Side-chain swaps in a minibinder against bacterial shikimate kinase

The target is a bacterial shikimate kinase: MTSPPAIVLVGFMGTGKSAVSQILAGQLGWQHLDTDALIVQRAGKPIPAIFAEEGEPHFRDLETQVIRALAGTKDAVVATGGGCVMRVDNIRALRELGMVVNLAARPEVILSRCGGDTGRPLLQTENPLARIHDLLALRAPLYAMAHHTVDTSDLGVAEVAEAILHLMPGRTP

The starting binder has 73 residues: QTIFEEFLKAYAKMLQKLEKVERKMYIYQNSGDNHGDDDDELEELEKEYDYLMSRLKRQLPFLQELIKEREEQ

The two are predicted to dock like this:
Amino acid sequence: MTSPPAIVLVGFMGTGKSAVSQILAGQLGWQHLDTDALIVQRAGKPIPAIFAEEGEPHFRDLETQVIRALAGTKDAVVATGGGCVMRVDNIRALRELGMVVNLAARPEVILSRCGGDTGRPLLQTENPLARIHDLLALRAPLYAMAHHTVDTSDLGVAEVAEAILHLMPGRTP
Amino acid sequence: QTIFEEFLKAYAKMLQKLEKVERKMYIYQNSGDNHGDDDDELEELEKEYDYLMSRLKRQLPFLQELIKEREEQ
Repeated sequence: MTSPPAIVLVGFMGTGKSAVSQILAGQLGWQHLDTDALIVQRAGKPIPAIFAEEGEPHFRDLETQVIRALAGTKDAVVATGGGCVMRVDNIRALRELGMVVNLAARPEVILSRCGGDTGRPLLQTENPLARIHDLLALRAPLYAMAHHTVDTSDLGVAEVAEAILHLMPGRTP
Repeated sequence: QTIFEEFLKAYAKMLQKLEKVERKMYIYQNSGDNHGDDDDELEELEKEYDYLMSRLKRQLPFLQELIKEREEQ
């Protein structure tokens, strides 16, 4: 099995996709791409402005466009938004692009990592831990479409990146 | 396209709808502009949320079993 042309990180918020993708890209000598940054570039405005002015369906259309535009990209580590897997066609395109790794964490770990982010309805409820638990459970079938899952709960960013490297064909520690 | 992928697409659409309803409920509940007798609108959103949640929770174990079977092959 040859090395994949790209590595794609999917996963719920608070699982470290951005930090892990940057470290991993550096270790491989590959470019780092972030679909949210590419959405901002394509739209010409920040994501909150896209939601407020255009709506979530438009944001999701931009997200799909960005993912499709990555076709054929090589030597890249791609960080994705937590909701991109909600469209099965996005999952399929990402699997064609490269090795898809789902970064997972226990609900209490996610809450601990995201506790300061006040912009999400999930975190503004009377029981945010229960809401994270329910959404993780409901989204699990979609994240399971990844080629691999790495539990980040008890690992630092460098340890997660190392675990991902061990998943690559022909790579030895 | 497999039957599994069709089922997963339908499931994902329901989940997207659930998350939209949740956001609408959140905005409505945190609006300072209460339109007085708009409790009926919130009640309808709550009914839709419960309906979608119930359907998703019924389908989840079936999907999890299908995923397990695919991974074992």

The site centers on a nonpolar patch formed by target M86, V88, L138, P141, L142 and M145, bordered by the charged residues E56, D89, R92, R131 and R139. The binder's first helix runs across both patch and border, while its second helix meets the target between A137 and A144. All structures and binding outcomes here are predictions from modeled complexes, not measurements. Each variant is built on, and compared with, the best design so far, called the incumbent.

The binder bearing I67→V is predicted to stick to the target about as well as the starting design. In the second helix, I67 rests against target P141 and A144. Valine, one carbon smaller, keeps P141 but no longer reaches A144, which suggests that this contact contributes little. The swap is not kept.

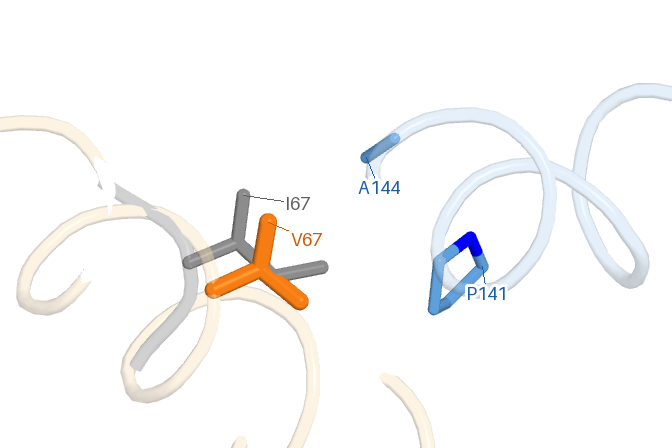
I67→V beside target P141 and A144, with the old side chain in gray, the new one in orange and target residues in blue. The close-ups each come from a single predicted structure, whose polar contacts are dashed; some don't hold up in repeat predictions, and the text doesn't count them.

The predicted effect of K9→R/L56→E is to weaken binding greatly. Arginine at binder position 9 reproduces the lysine's arrangement, lying against target V88 and forming a salt bridge with D89, close to the like charge of R92. Binder position 56 only grazes target L138 as either leucine or glutamate. These contacts do not explain the loss. A charge near the nonpolar patch may be costly, but neither swap is isolated, and both are dropped.

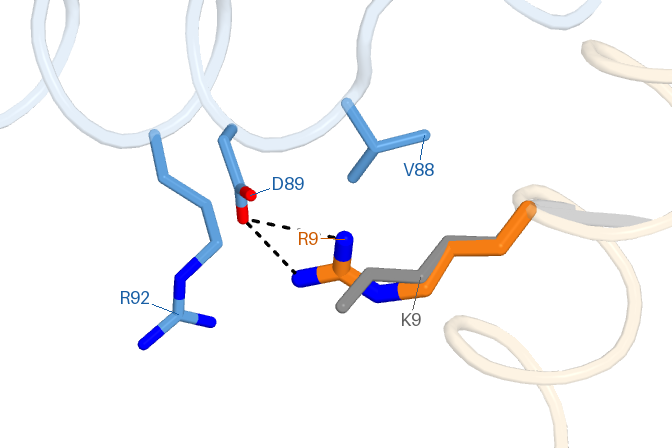
K9→R with target V88, D89 and R92.

Modeled next is A12→I/L60→V, which appears to leave binding about the same. Isoleucine at binder position 12 retains target L142 and adds M86, while valine at 60 keeps P141 and trades A137 for L138. Elsewhere, binder L56 gains target L138 and binder I67 gains M145, but binder L8 loses P141 and M145, and the bridge from binder K9 to D89 breaks. Gains and losses may cancel, and the starting design remains the incumbent.

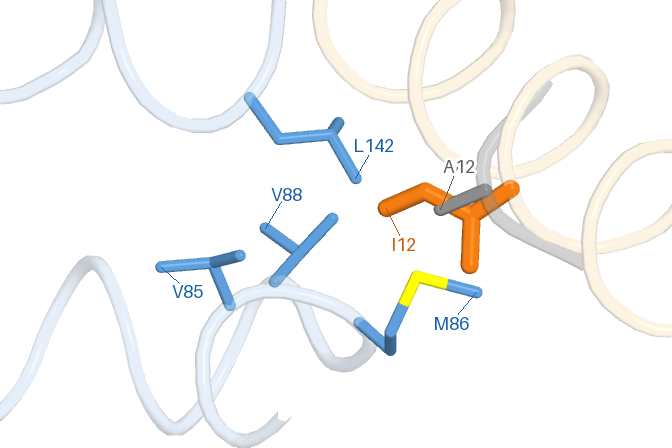
A12→I among target V85, M86, V88 and L142.

Assessed for binding, the E19→Y variant is expected to hold the target less strongly than the incumbent. Binder E19, in the first helix, forms a salt bridge with target R139. Tyrosine has no charge to offer and makes only glancing contact with target R60, M86 and R139, so the ring probably fails to repay the lost ion pair. E19 stays.

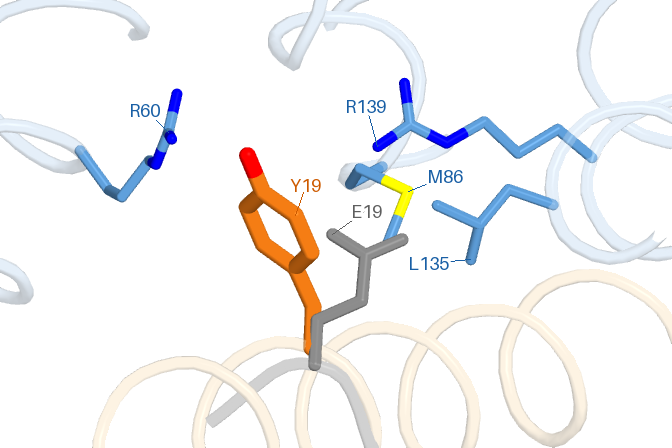
E19→Y with target R60, M86, L135 and R139.

Introduced into the binder, L18→W/F62→I improves the predicted affinity. Binder L18 scarcely reaches target L138, whereas tryptophan lays its broad ring against both L135 and L138. Binder position 62 has no stable contact with the target before or after. In addition, binder Y26 picks up target T125 and binder I67 picks up M145, while binder L60 loses A137. Covering the target leucines is the likeliest source of the gain, although the two swaps are not tested separately. Both are carried forward in the new incumbent.

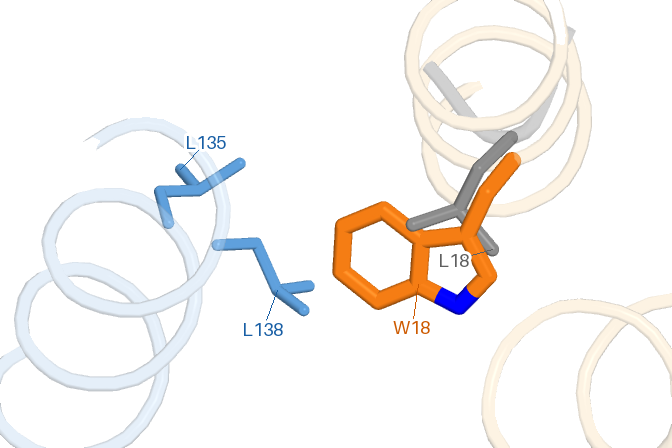
L18→W beside target L135 and L138.

The binder carrying A12→Y is predicted to stick far worse than this incumbent. Binder A12 sits against target L142 in the middle of the interface. With tyrosine there, the binder cannot be placed reliably on the target, so there are no new contacts to interpret. Since isoleucine is accommodated in an earlier variant, the space may admit some growth but not a long, rigid ring. Alanine is retained.

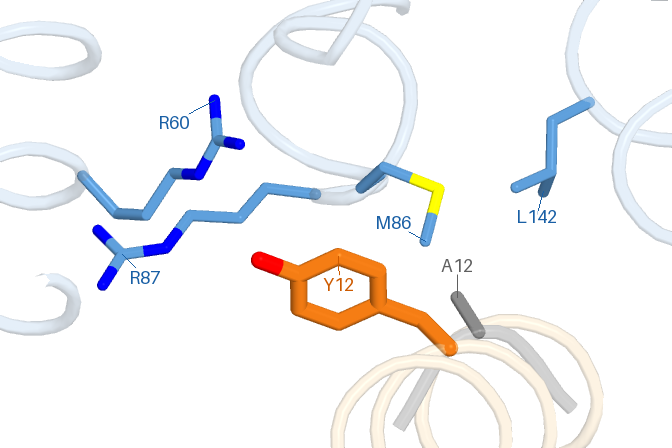
A12→Y with target R60, M86, R87 and L142.

What R23→K does to computed binding is leave it essentially as it is. Binder R23 forms a salt bridge with target E56, and lysine makes the same pairing. Either positive side chain seems to serve at this edge of the site, and the incumbent keeps its arginine.

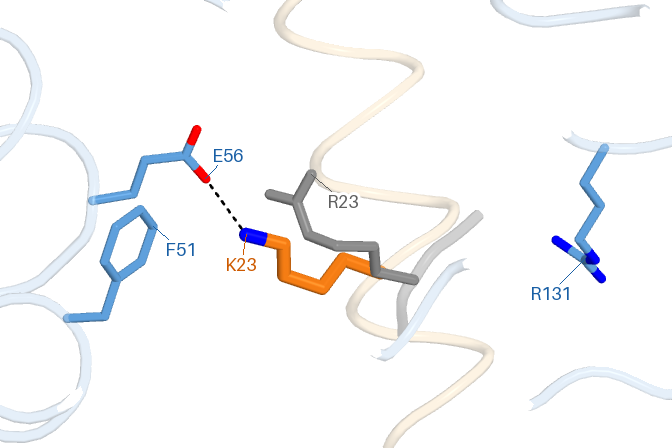
R23→K with target F51, E56 and R131.

When Q16→A is modeled, binding appears largely unaffected. Binder Q16 lies against target M86 and hydrogen-bonds to its backbone, whereas alanine only brushes that residue. The hydrogen bond may bring little net benefit, as is common when both partners could bond to water instead. The swap is not adopted.

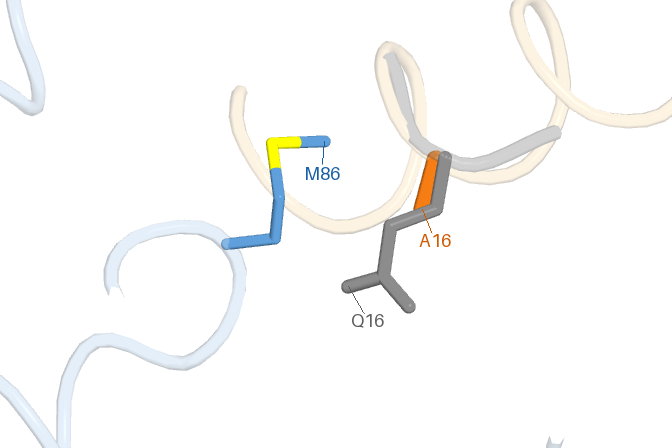
Q16→A beside target M86.

The E19→Q variant is computed to bind less strongly than the incumbent. In the current design, binder E19 touches target L135 as well as pairing with R139. Glutamine preserves the L135 contact but loses the salt bridge, and binder Y26 parts from target T125. Because glutamine is nearly the same size as glutamate, this result and the tyrosine result together point to the negative charge as the useful feature. E19 again stays.

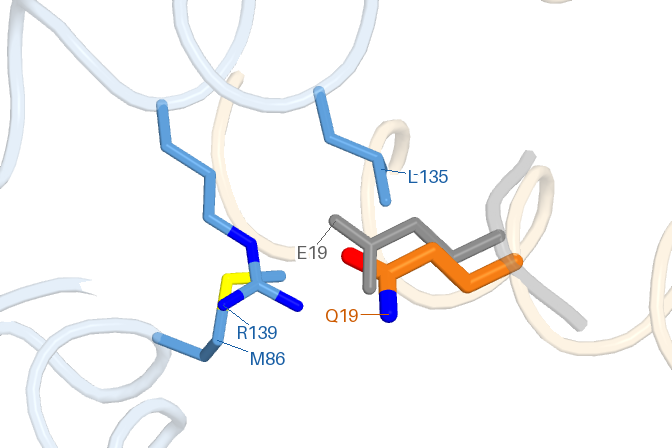
E19→Q with target M86, L135 and R139.

With E5→D/Y11→M introduced, the predicted affinity is severely compromised. In the incumbent, binder E5 pairs with target R92, while binder Y11 lies against L138 and P141 and hydrogen-bonds to the L138 backbone. The variant yields no dependable model of the complex. Aspartate has a shorter reach than glutamate, and methionine lacks tyrosine's ring and hydroxyl, so either swap could be responsible. Neither is kept.

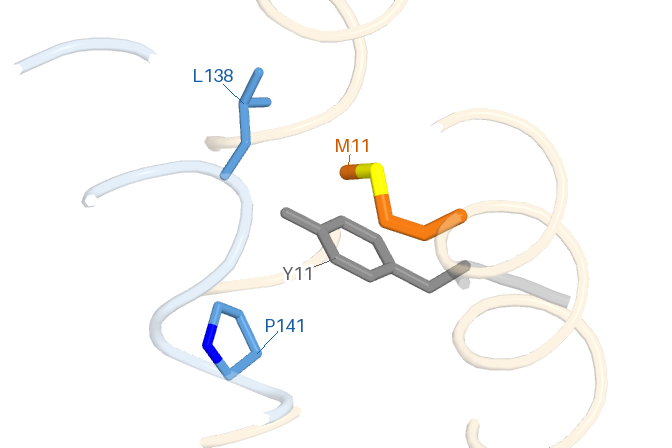
Y11→M beside target L138 and P141.

The binder bearing L60→V alone is predicted to stick better than the incumbent. At this second-helix position, leucine touches only target P141, whereas valine meets both L138 and P141. Binder M53 also gains target D134, although binder L8 loses P141 and binder Y11 loses its nonpolar contact with L138. The shorter, branched side chain may let the helix settle more snugly. The same swap brings no net gain in its earlier pairing with A12→I, so either that partner offsets it or the benefit depends on L18→W/F62→I. This variant becomes the incumbent.

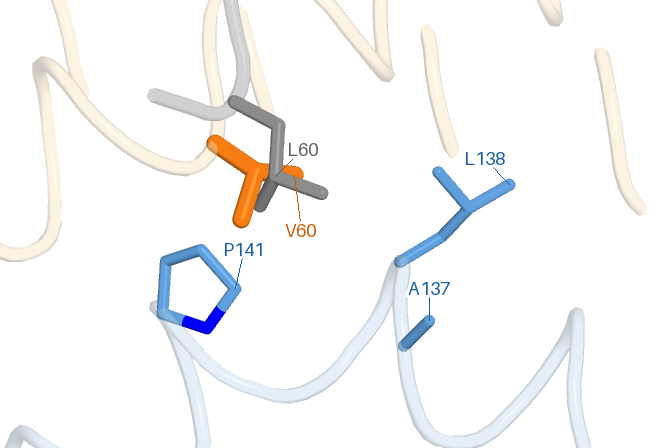
L60→V with target A137, L138 and P141.

The expected effect of L15→F is to weaken binding sharply. Binder L15 nestles among target M86, L138 and R139, and phenylalanine keeps these neighbors while adding L135. Around it, binder Y11 regains target L138 and binder E22 leans onto R131, but binder E19 loses L135 and binder Y26 loses T125 and R131. The contacts alone do not account for so large a drop. The ring may crowd a spot that leucine already fills, displacing the first helix. L15 is retained.

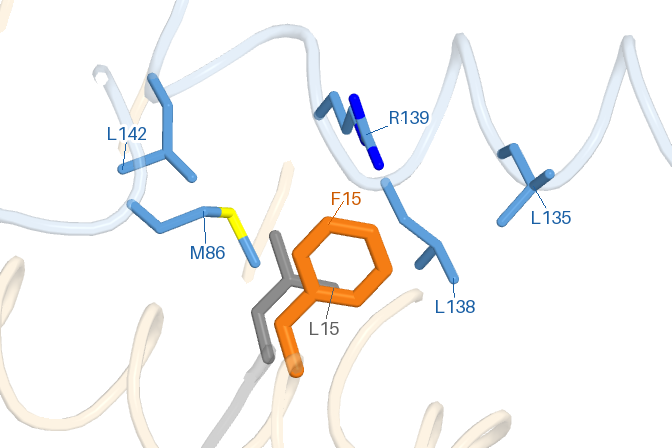
L15→F among target M86, L135, L138, R139 and L142.

The model of E22→G/Q29→R suggests that binding is about unchanged. Glycine removes the salt bridge between binder E22 and target R131, and binder Y26 also loses touch with R131. Binder position 29 makes no lasting contact as either residue. Unless the arginine compensates indirectly, this peripheral bridge matters less than the one to target R139. The incumbent stands.

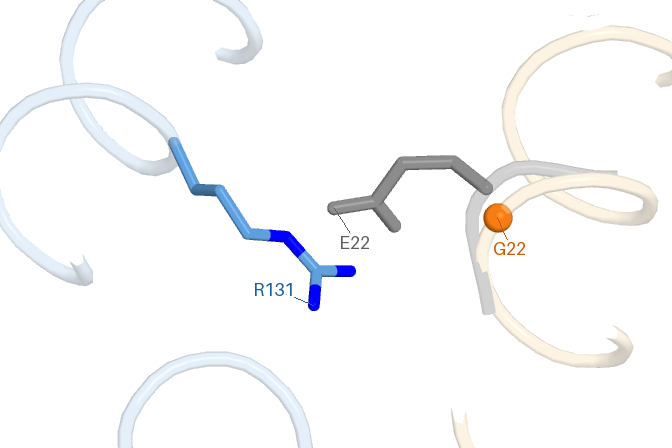
E22→G beside target R131.

Assessed against the incumbent, the A12→I/R23→I variant is predicted to bind less strongly. Binder I12 again touches target M86 and L142, while binder I23 gives up the bridge to target E56 and finds no steady partner. Binder K9 moves away from target D89 and R92, and binder Q16 loses its hydrogen bond to M86. Binder E22 gains close contact with target R131, and binder E71 gains a bridge to R95. Both variants containing I12 lose the bridge to D89, hinting that the extra bulk shifts the helix, but the lost charge at 23 could equally explain the decline. Both swaps are discarded.

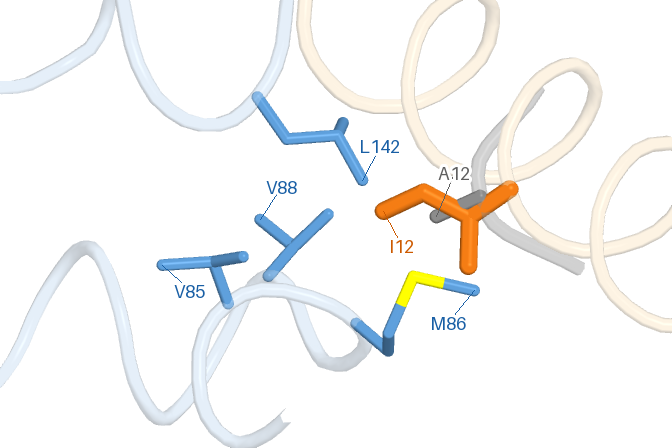
A12→I with target V85, M86, V88 and L142.

Placed in the binder, Y11→W/E71→D gives a much lower computed affinity. Tryptophan preserves the hydrogen bond to the backbone of target L138, but its ring lies against L138 and L142 instead of P141. Binder E71 only skims target A144 and A146, and aspartate makes no consistent contact. Binder Y26 moves from target R131 to P121, and binder K57 gains a bridge to D134. Position 11 is the more plausible cause, given its central location, although neither of its replacements is tested alone. The incumbent is unchanged.

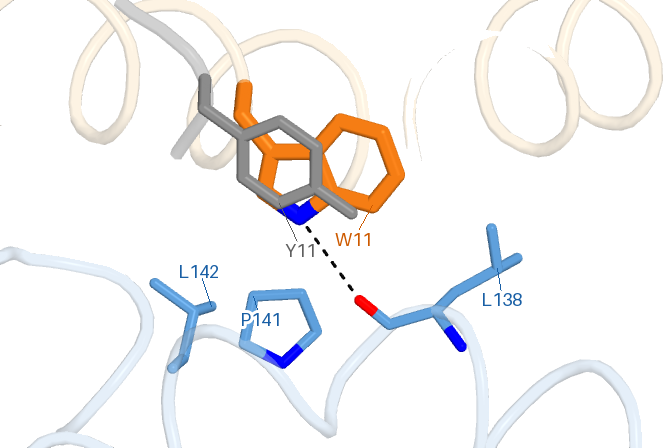
Y11→W with target L138, P141 and L142.

The binder with L8→F/L63→Q is expected to stick far worse than the incumbent. Phenylalanine at binder position 8 keeps target L142 and M145 but exchanges V88 for P141. Glutamine at 63 still meets target P141, now bringing a polar amide toward its nonpolar ring. Binder K9 loses its bridge to D89, binder E22 closes on target R131, and binder Y26 shifts from R131 to P121. Crowding at 8, polarity at 63 or both may be at fault, and both leucines stay.

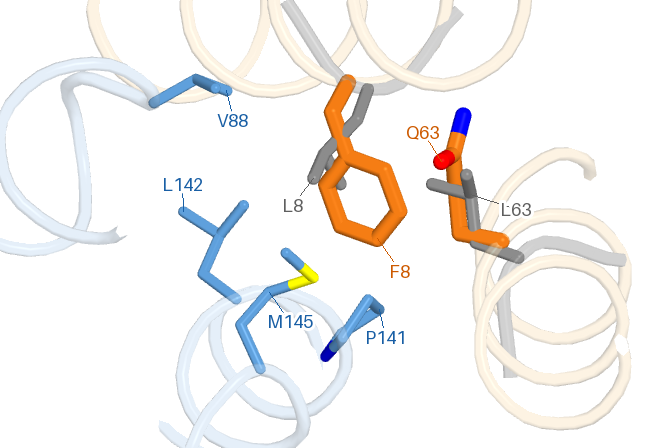
L8→F/L63→Q with target V88, P141, L142 and M145.

What R23→L/L56→E does to predicted binding is weaken it greatly. In the incumbent, binder R23 pairs with target E56, and binder L56 rests on target L138. The swaps remove the charge needed for the first interaction and put a charge into the second, and no trustworthy bound arrangement emerges. Both variants containing L56→E fare very poorly, which suggests that a carboxylate is unwelcome beside target L138, though each includes another swap. This pair is not kept.

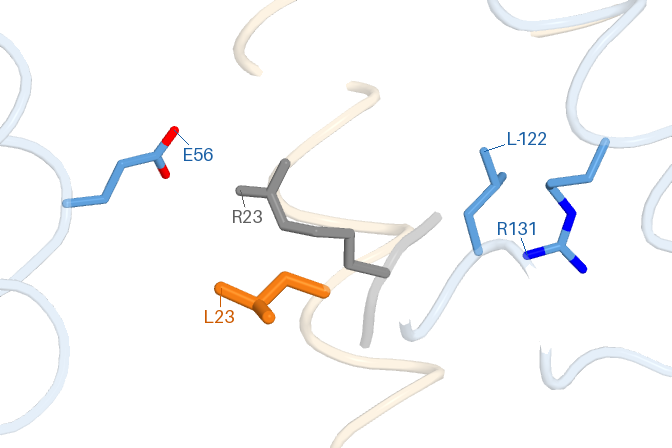
R23→L with target E56, L122 and R131.

The best design overall carries L18→W/L60→V/F62→I and is predicted to bind far better than the starting binder. Its sequence is: QTIFEEFLKAYAKMLQKWEKVERKMYIYQNSGDNHGDDDDELEELEKEYDYLMSRLKRQVPILQELIKEREEQ

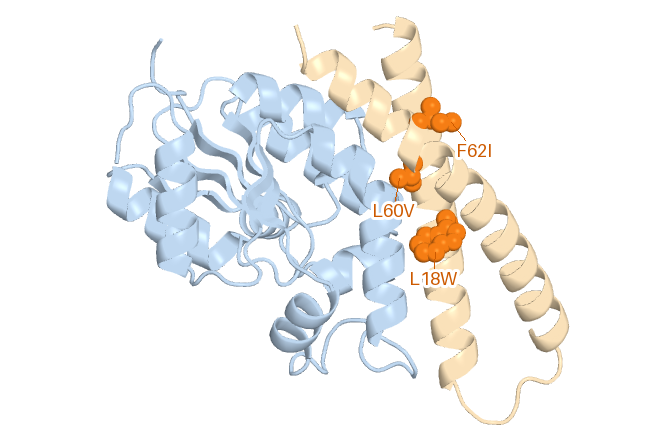
The final complex, with the target in pale blue, the binder in pale orange and the side chains that differ from the start as orange spheres.

The predictions favor a binder that covers the target's nonpolar patch with closely fitted side chains. On the first helix, that means L8 against target V88, L142 and M145, a small residue at 12 against L142, and L15 among M86, L138 and R139. Binder Y11 supplies a ring for target P141 and a hydrogen bond to the L138 backbone. There appears to be room for tryptophan at 18, over target L135 and L138, although its gain comes jointly with F62→I. On the second helix, the favored residues are the compact V60 and the nonpolar L56 and L63, facing target L138 and P141, with either isoleucine or valine at 67.

Among the polar positions, the predictions most clearly favor a negative charge at binder 19, opposite target R139. Arginine or lysine suits 23, opposite target E56, and the best design retains the bridges from binder E5 to target R92 and from binder K9 to target D89. Binder Q16 and E22 seem more dispensable. The changes to avoid are aromatic bulk at 12 or 15 and loss of the charge at 19. On the less direct evidence of paired swaps, the predictions also disfavor replacing Y11, enlarging L8, making 23 nonpolar, and putting charged or polar groups at 56 or 63.